Researcher: The target is a LysR family transcriptional regulator from Gammaproteobacteria: MMNEPWQRLPALSLKQLQYFVTLAQLRHFTDTASRLAISQPALSSALRQIETVLGGKLVNRTAATVTLTELGAAILPHAQRILSVAQAAFSDMQQIVEAGGDGTVRIL

The starting design is a 75-residue minibinder: DISLKELKNELENTFYFIVDQALDDITKTIRAARAAADDDDFGLGEAVLETFESKVDKLEKGYKEMIEILKDYAS

The predicted pose of the binder on its target:
Amino acid sequence: MMNEPWQRLPALSLKQLQYFVTLAQLRHFTDTASRLAISQPALSSALRQIETVLGGKLVNRTAATVTLTELGAAILPHAQRILSVAQAAFSDMQQIVEAGGDGTVRIL
Amino acid sequence: DISLKELKNELENTFYFIVDQALDDITKTIRAARAAADDDDFGLGEAVLETFESKVDKLEKGYKEMIEILKDYAS
């Protein structure tokens, strides 16, 4: 029904979760954008998309450093776990290929 | 008859697709919870949190199964 690209509603994505989790770790927008190699507007946009899905703000920007709202604190462990599983899956599969071939090319 | 690298690529693609589906399901659950609540601005109610946990558990099990497939193929 809403399959046109310009009509897609915001949805949670790994990219959005990565940006939020990294911001929660570094507690500074500038440092987070630099670490992720993105602009601050791109970081802010990704956070707003999650906030639109959730119906509330994830962070407070009025302190000397970024802090989490109650909503941000509630979702953080789940976002961390999703990212951890995804990162582990990619890393472990890569390692098995590198190790499972025993460094040996199978030649016919 | 595919290489170990090709099998890894197929499993990664499948896993990424399953992650996207899990995130879409979580999004739908959040939207349903918000539509049912009048003013829940904080709204990670019990159903949403249970959906998060359930989907993450399934992702973790799926990834571990894919690891076993890849290990068995690599022998």

How does it sit?

Modeller: Its two helices lie along a largely hydrophobic target helix, from Leu71 to Val97, and the first also reaches the target's Leu12 and Val53. Every structure and binding outcome here is computed, not measured.

Researcher: If I mutate the binder's isoleucine 26 to valine and arginine 34 to aspartate, does predicted binding go down? Ile26 grazes target Leu12 and Ile82; Arg34 hydrogen-bonds to the Thr52 and Val53 backbone.

Modeller: Yes, it drops. Asp34 finds no steady contact, perhaps because backbone carbonyls disfavor a carboxylate. The start remains the parent, which only an improved mutant replaces.

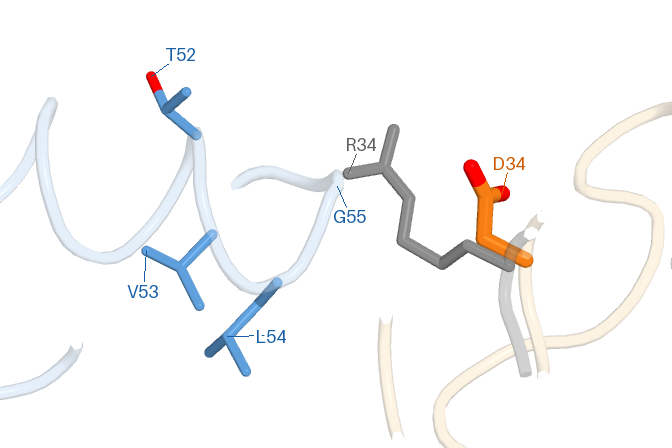
Arginine 34 to aspartate near Thr52 and Val53, with the old side chain gray, the new orange and target residues blue. Dashes in these pictures mark polar contacts in a single prediction; the text follows the consensus of the predictions, so the two can differ.

Researcher: Quick check on lysine 8 to isoleucine and alanine 74 to tyrosine: predicted gain, loss, or wash? Lys8 contacts target Met93, Gln94 and Val97; Ala74 makes a backbone hydrogen bond to Arg106.

Modeller: A large loss. The mutant has no reliable placement, so contacts cannot explain it.

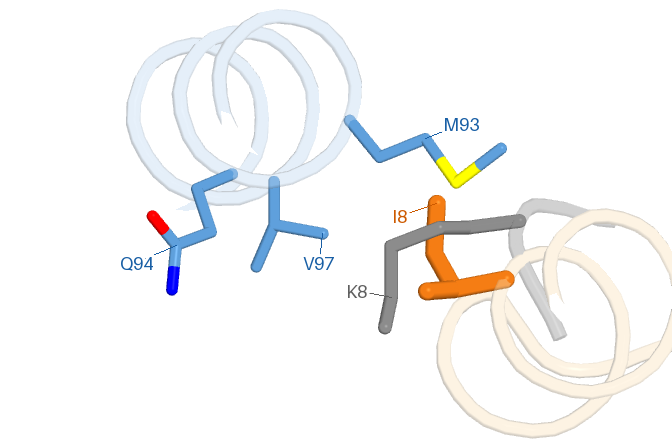
Lysine 8 to isoleucine beside target Met93, Gln94 and Val97.

Researcher: Take phenylalanine 15 to glutamine, leucine 44 to threonine, leucine 49 to alanine and leucine 59 to tyrosine. The originals meet target Ala89, Leu71, His78 and, faintly, Val85, respectively. A predicted upgrade?

Modeller: No, a steep downgrade, without a dependable pose. Shedding several hydrophobic contacts together may be responsible.

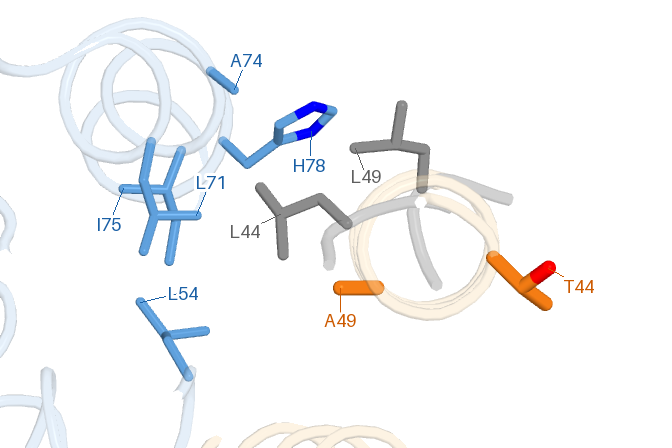
Leucine 44 to threonine and leucine 49 to alanine, overlaid on the parent's pose, near target Leu71 and His78.

Researcher: How is predicted binding affected by phenylalanine 42 to isoleucine, leucine 49 to isoleucine and phenylalanine 52 to asparagine? Phe42 grazes target Leu71, Leu49 meets His78, and Phe52 covers Ile75, His78 and Ile82.

Modeller: Very negatively. Ile42 and Ile49 make little contact, and Asn52 keeps only His78. An amide probably suits this greasy patch poorly.

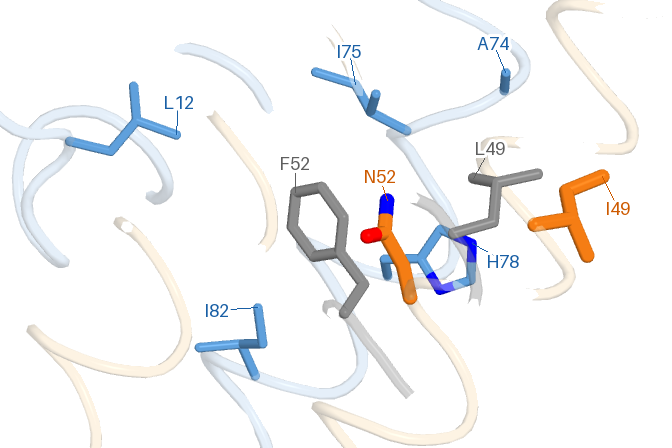
Phenylalanine 52 to asparagine and leucine 49 to isoleucine near target Ile75, His78 and Ile82.

Researcher: With arginine 31 to histidine, arginine 34 to lysine, leucine 44 to glycine and glutamate 53 to tyrosine, does predicted binding fall? The arginines hydrogen-bond to target backbone, Leu44 meets Leu71, and Glu53 brushes Arg81.

Modeller: Yes, sharply. No trustworthy pose emerges, and no single mutation can be blamed.

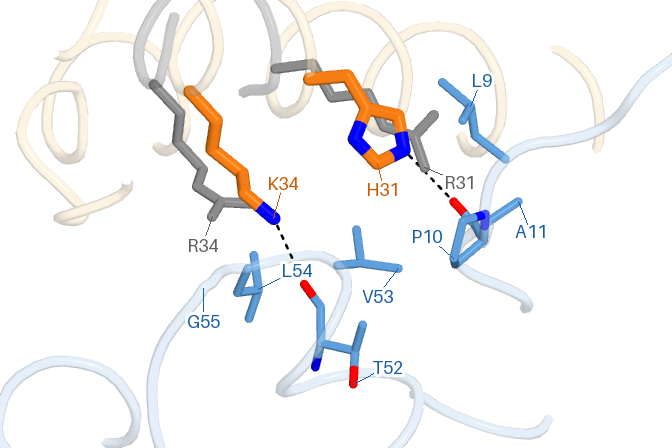
Arginine 34 to lysine and arginine 31 to histidine near target Pro10, Thr52 and Val53.

Researcher: Leucine 70 to phenylalanine and lysine 71 to phenylalanine: predicted gain, loss, or wash? Both originals rest on target Ile96, Leu70 also on Met93.

Modeller: A heavy loss, with placement uncertain. The two rings may be too bulky here.

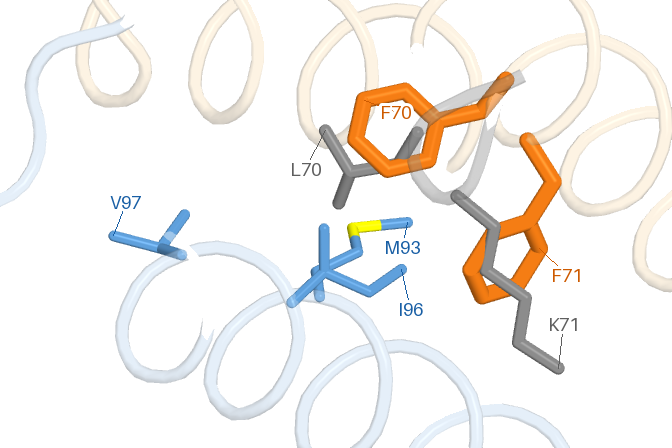
Leucine 70 and lysine 71, each to phenylalanine, beside target Met93 and Ile96.

Researcher: Is combining leucine 11 to glutamine, arginine 31 to leucine, arginine 34 to lysine and leucine 70 to lysine a predicted upgrade? Both original leucines touch target Met93; the arginines bond to target backbone.

Modeller: No, a major downgrade, lacking a settled pose. Polar side chains around Met93 are a plausible cause.

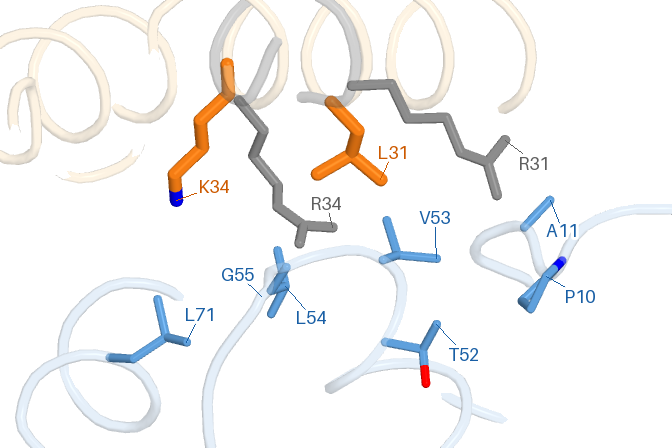
Arginine 34 to lysine and arginine 31 to leucine, overlaid on the parent's pose, near target Pro10 and Val53.

Researcher: How does predicted binding respond to lysine 8 to tyrosine, valine 56 to aspartate, leucine 59 to tyrosine and leucine 70 to tryptophan? Lys8 and Leu70 touch target Met93, Val56 meets Arg81 and Ile82, and Leu59 grazes Val85.

Modeller: Very negatively. The pose is unresolved, so crowding and a buried charge are only guesses.

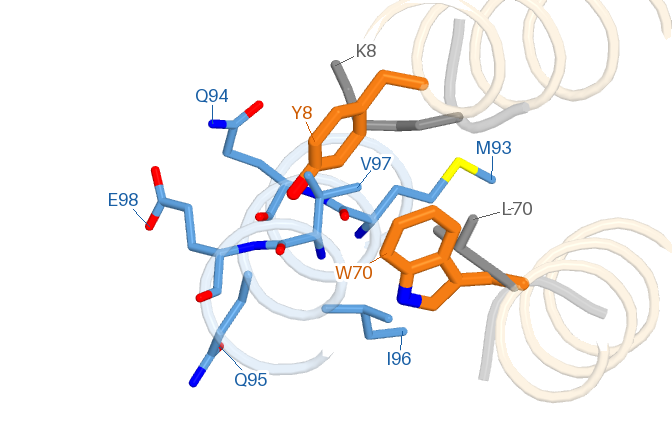
Lysine 8 to tyrosine and leucine 70 to tryptophan, overlaid on the parent's pose, near target Met93 and Val97.

Researcher: If I introduce aspartate 41 to threonine, lysine 58 to glutamate and methionine 66 to leucine, does predicted binding go down? Only Met66 steadily touches the target, at Met93.

Modeller: No, it goes up, and this becomes the parent. Leu66 keeps Met93, while binder Leu4 gains target Gly100 and binder Glu53 gains His78. These small shifts don't clearly explain the improvement.

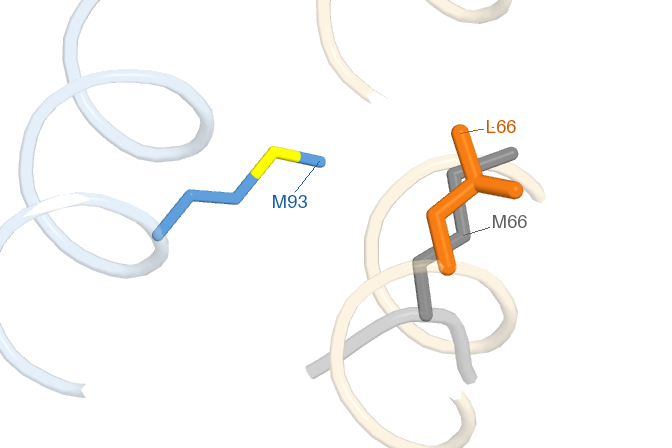
Methionine 66 to leucine beside target Met93.

Researcher: Phenylalanine 15 to leucine, tyrosine 16 to glycine, isoleucine 30 to valine and leucine 44 to isoleucine: predicted gain, loss, or wash? Their target partners include Ala86, Leu14, Val53 and Ile75, respectively.

Modeller: Loss. Each of those contacts disappears, though Leu15 picks up target Phe90. Smaller or reshaped side chains probably fill the interface less well.

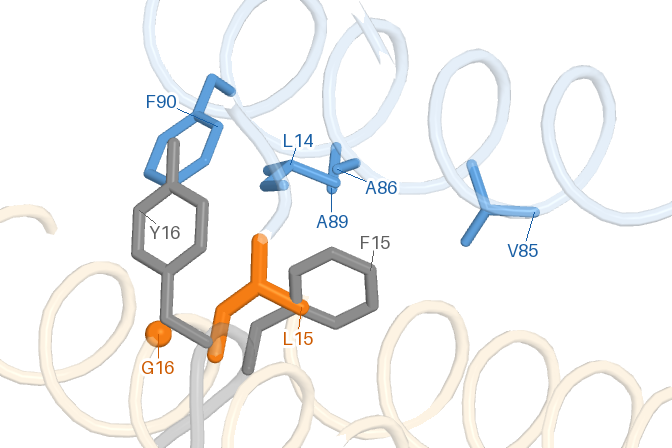
Phenylalanine 15 to leucine and tyrosine 16 to glycine near target Leu14, Ala86 and Phe90.

Researcher: Are leucine 4 to methionine, leucine 44 to tyrosine and glutamate 60 to asparagine a predicted upgrade? Leu4 touches target Val97 and Gly100, Leu44 touches Leu71 and Ile75, and Glu60 salt-bridges Arg81.

Modeller: No, a downgrade. Tyr44 hydrogen-bonds to target Leu54's backbone, but Arg81 loses its salt bridges to binder positions 57 and 60, which may outweigh that.

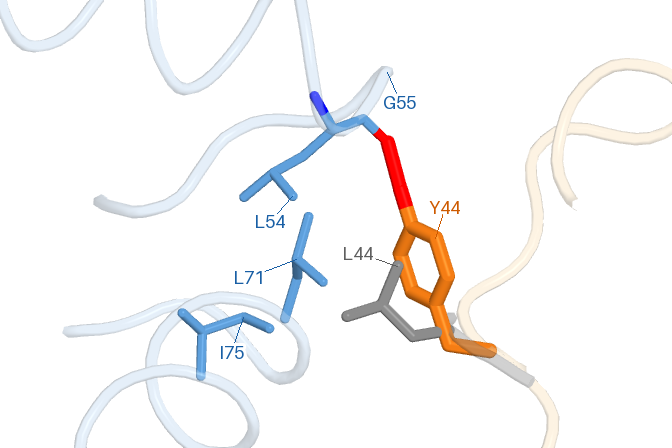
Leucine 44 to tyrosine near target Leu54, Leu71 and Ile75.

Researcher: How is predicted binding affected by valine 19 to isoleucine and phenylalanine 52 to isoleucine? Val19 meets target Leu14; Phe52 meets Leu12, Ile75, His78 and Ile82.

Modeller: Positively, so both carry forward. Ile19 adds target Phe90, and binder Leu23 reaches Ile82. Ile52 keeps only His78, as asparagine did, so staying hydrophobic may matter more than the ring, though neither change was isolated.

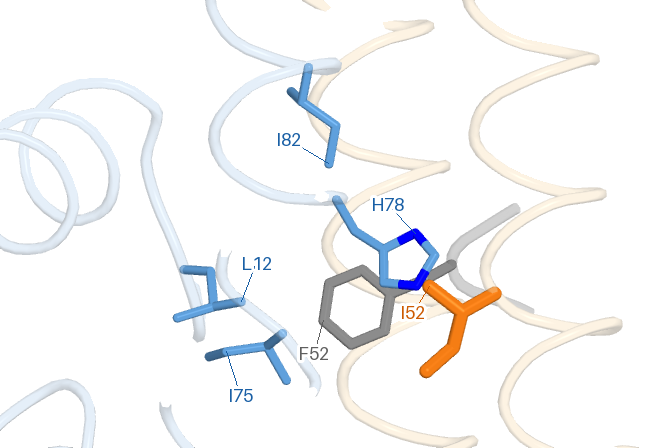
Phenylalanine 52 to isoleucine near target Leu12, Ile75, His78 and Ile82.

Researcher: With arginine 34 to leucine, leucine 49 to asparagine, glutamate 53 to alanine and valine 56 to isoleucine, does predicted binding drop? Arg34 now bonds to target Gly55, Leu49 and Glu53 skim His78, and Val56 meets Arg81 and Ile82.

Modeller: No, it rises, giving a new parent. Leu34 rests against target Leu71, Asn49 hydrogen-bonds to His78, Ala53's backbone bonds to Arg81, and Ile56 adds His78. A closer fit around that histidine probably helps.

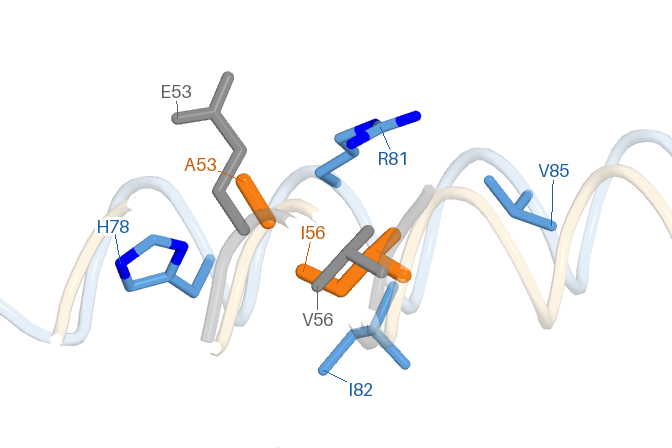
Valine 56 to isoleucine and glutamate 53 to alanine near target His78, Arg81 and Ile82.

Researcher: Leucine 34 to phenylalanine, asparagine 49 to histidine, isoleucine 56 to aspartate and tyrosine 63 to methionine: predicted gain, loss, or wash? The first three hold those contacts; Tyr63 hydrogen-bonds to target Asp92.

Modeller: A large loss. Asp56 bonds to target His78 but abandons Ile82, and Met63 loses Asp92. Placing charge in a hydrophobic seat is probably costly.

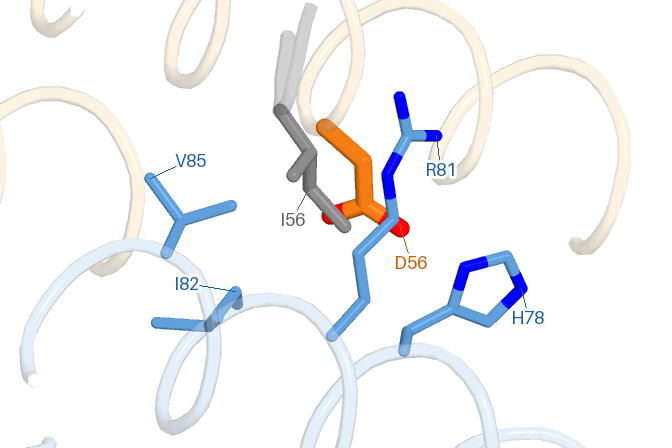
Isoleucine 56 to aspartate near target His78, Arg81 and Ile82.

Researcher: Are glutamate 6 to leucine, leucine 11 to valine, leucine 59 to methionine and leucine 66 to phenylalanine a predicted upgrade? Glu6 has no steady partner, Leu11 and Leu66 touch target Met93, and Leu59 touches Val85.

Modeller: No, a sideways move, so the parent stays. Val11 adds target Val97 and Met59 adds Ile82, while other contacts lapse. These hydrophobic swaps seem tolerated.

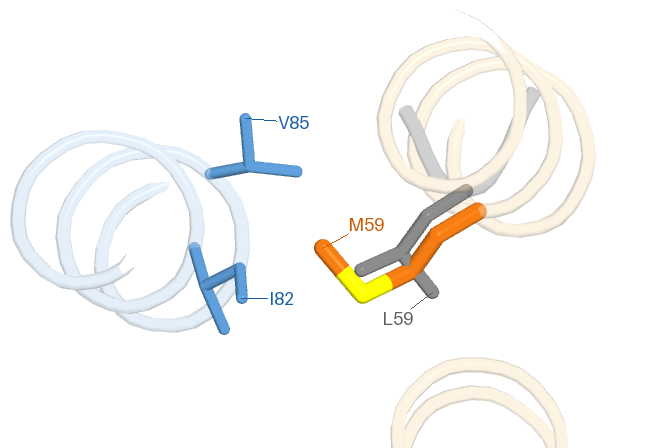
Leucine 59 to methionine beside target Ile82 and Val85.

Researcher: How is predicted binding affected by lysine 5 to asparagine, glutamate 12 to glutamine, tyrosine 63 to arginine and isoleucine 67 to valine? Lys5 lacks steady contact; the others' target partners include Phe90, Asp92 and Ile96, respectively.

Modeller: It isn't, really, and the parent stands. Arg63 salt-bridges Asp92 while Val67 loses Ile96, possibly cancelling out.

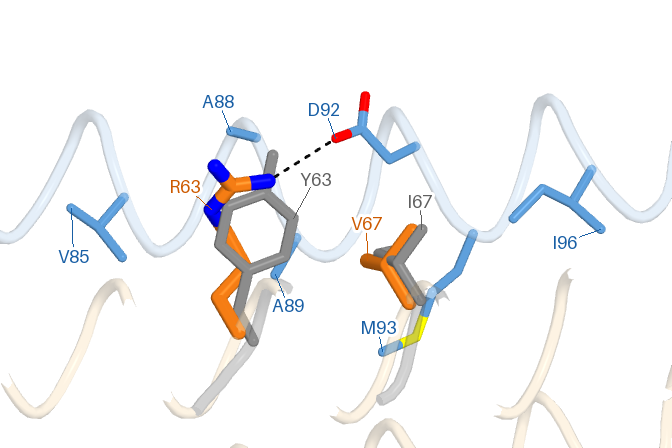
Tyrosine 63 to arginine and isoleucine 67 to valine near target Asp92 and Ile96.

Researcher: If I introduce lysine 8 to arginine, leucine 11 to glutamine, isoleucine 56 to leucine and leucine 70 to isoleucine, does predicted binding go down? Ile56 meets target His78, Arg81 and Ile82; the rest touch Met93.

Modeller: Yes, steeply. Gln11 only grazes Met93 while the other three keep their partners, making polarity at position 11 the leading suspect.

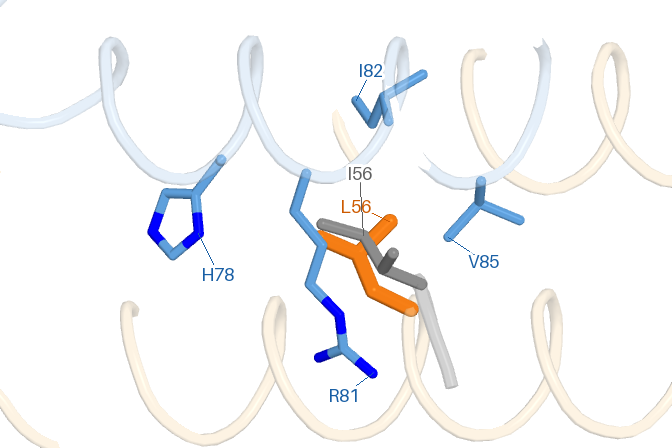
Isoleucine 56 to leucine near target His78, Arg81 and Ile82.

Researcher: Phenylalanine 17 to aspartate and arginine 31 to glutamine: predicted gain, loss, or wash? Phe17 has no steady partner; Arg31 bonds to the backbone of target Thr52 and Val53 and touches Leu54.

Modeller: A wash, so neither is kept. Gln31 retains Val53 and Leu54, suggesting the positive charge is dispensable.

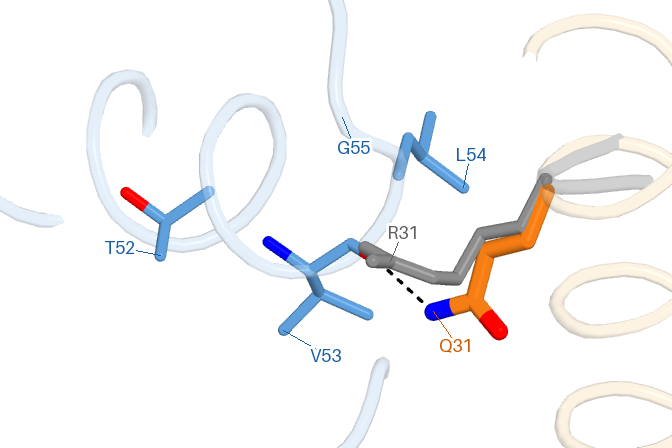
Arginine 31 to glutamine near target Thr52, Val53 and Leu54.

Researcher: Is leucine 11 to serine with leucine 59 to tryptophan a predicted upgrade? The leucines touch target Met93 and Val85, respectively.

Modeller: No, a severe downgrade. Ser11 hardly reaches Met93. Trp59 adds target Ile82 and Ala86, but binder Tyr63 loses its Asp92 bond. Both polarity and bulk may contribute.

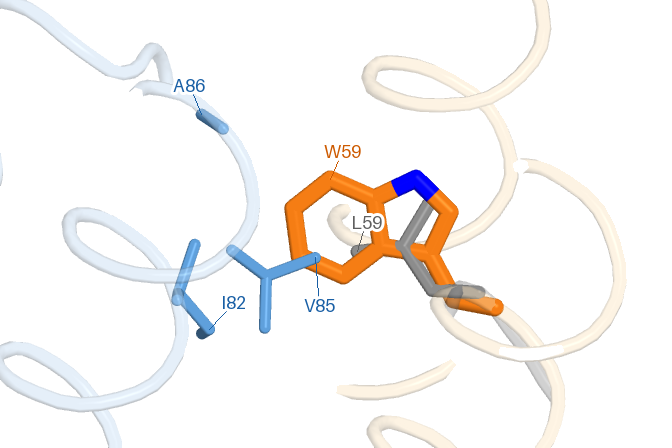
Leucine 59 to tryptophan near target Ile82, Val85 and Ala86.

Researcher: Which design comes out best?

Modeller: The current parent, carrying Ile19, Leu34, Thr41, Asn49, Ile52, Ala53, Ile56, Glu58 and Leu66. Its interface is confidently modelled, and it is predicted to bind far better than the start: DISLKELKNELENTFYFIIDQALDDITKTIRAALAAADDDTFGLGEAVNETIASKIDELEKGYKELIEILKDYAS

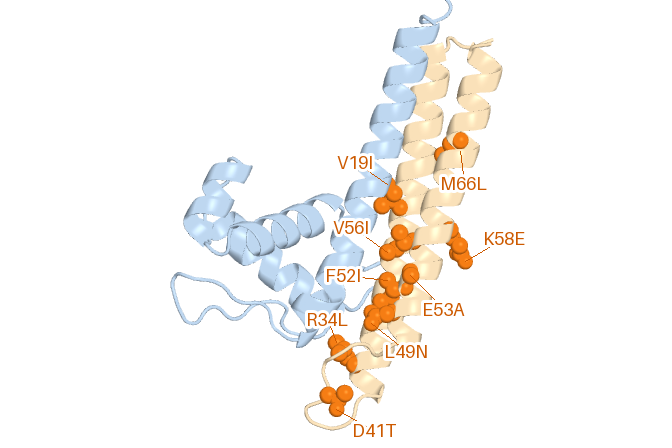
The final complex, target pale blue and binder pale orange, with side chains that differ from the start as orange spheres.

Researcher: What does this target want from a binder?

Modeller: Mutations came in groups, so individual preferences are inferred. The predictions favor hydrophobic side chains at binder positions 11, 66, 67 and 70 around target Met93, with binder Phe15 and Ile19 against Phe90. Near target His78, they favor isoleucines at 52 and 56 and a hydrogen-bonding asparagine at 49; near target Leu71, leucines at 34 and 44.

Among polar contacts, they favor acids at binder 57 and 60 for target Arg81, tyrosine or arginine at 63 for target Asp92, and a hydrogen-bond donor at 31 for the target's Val53 backbone. They disfavor polar residues at binder 11 or 52, aspartate at 34 or 56, and large aromatic rings at 70.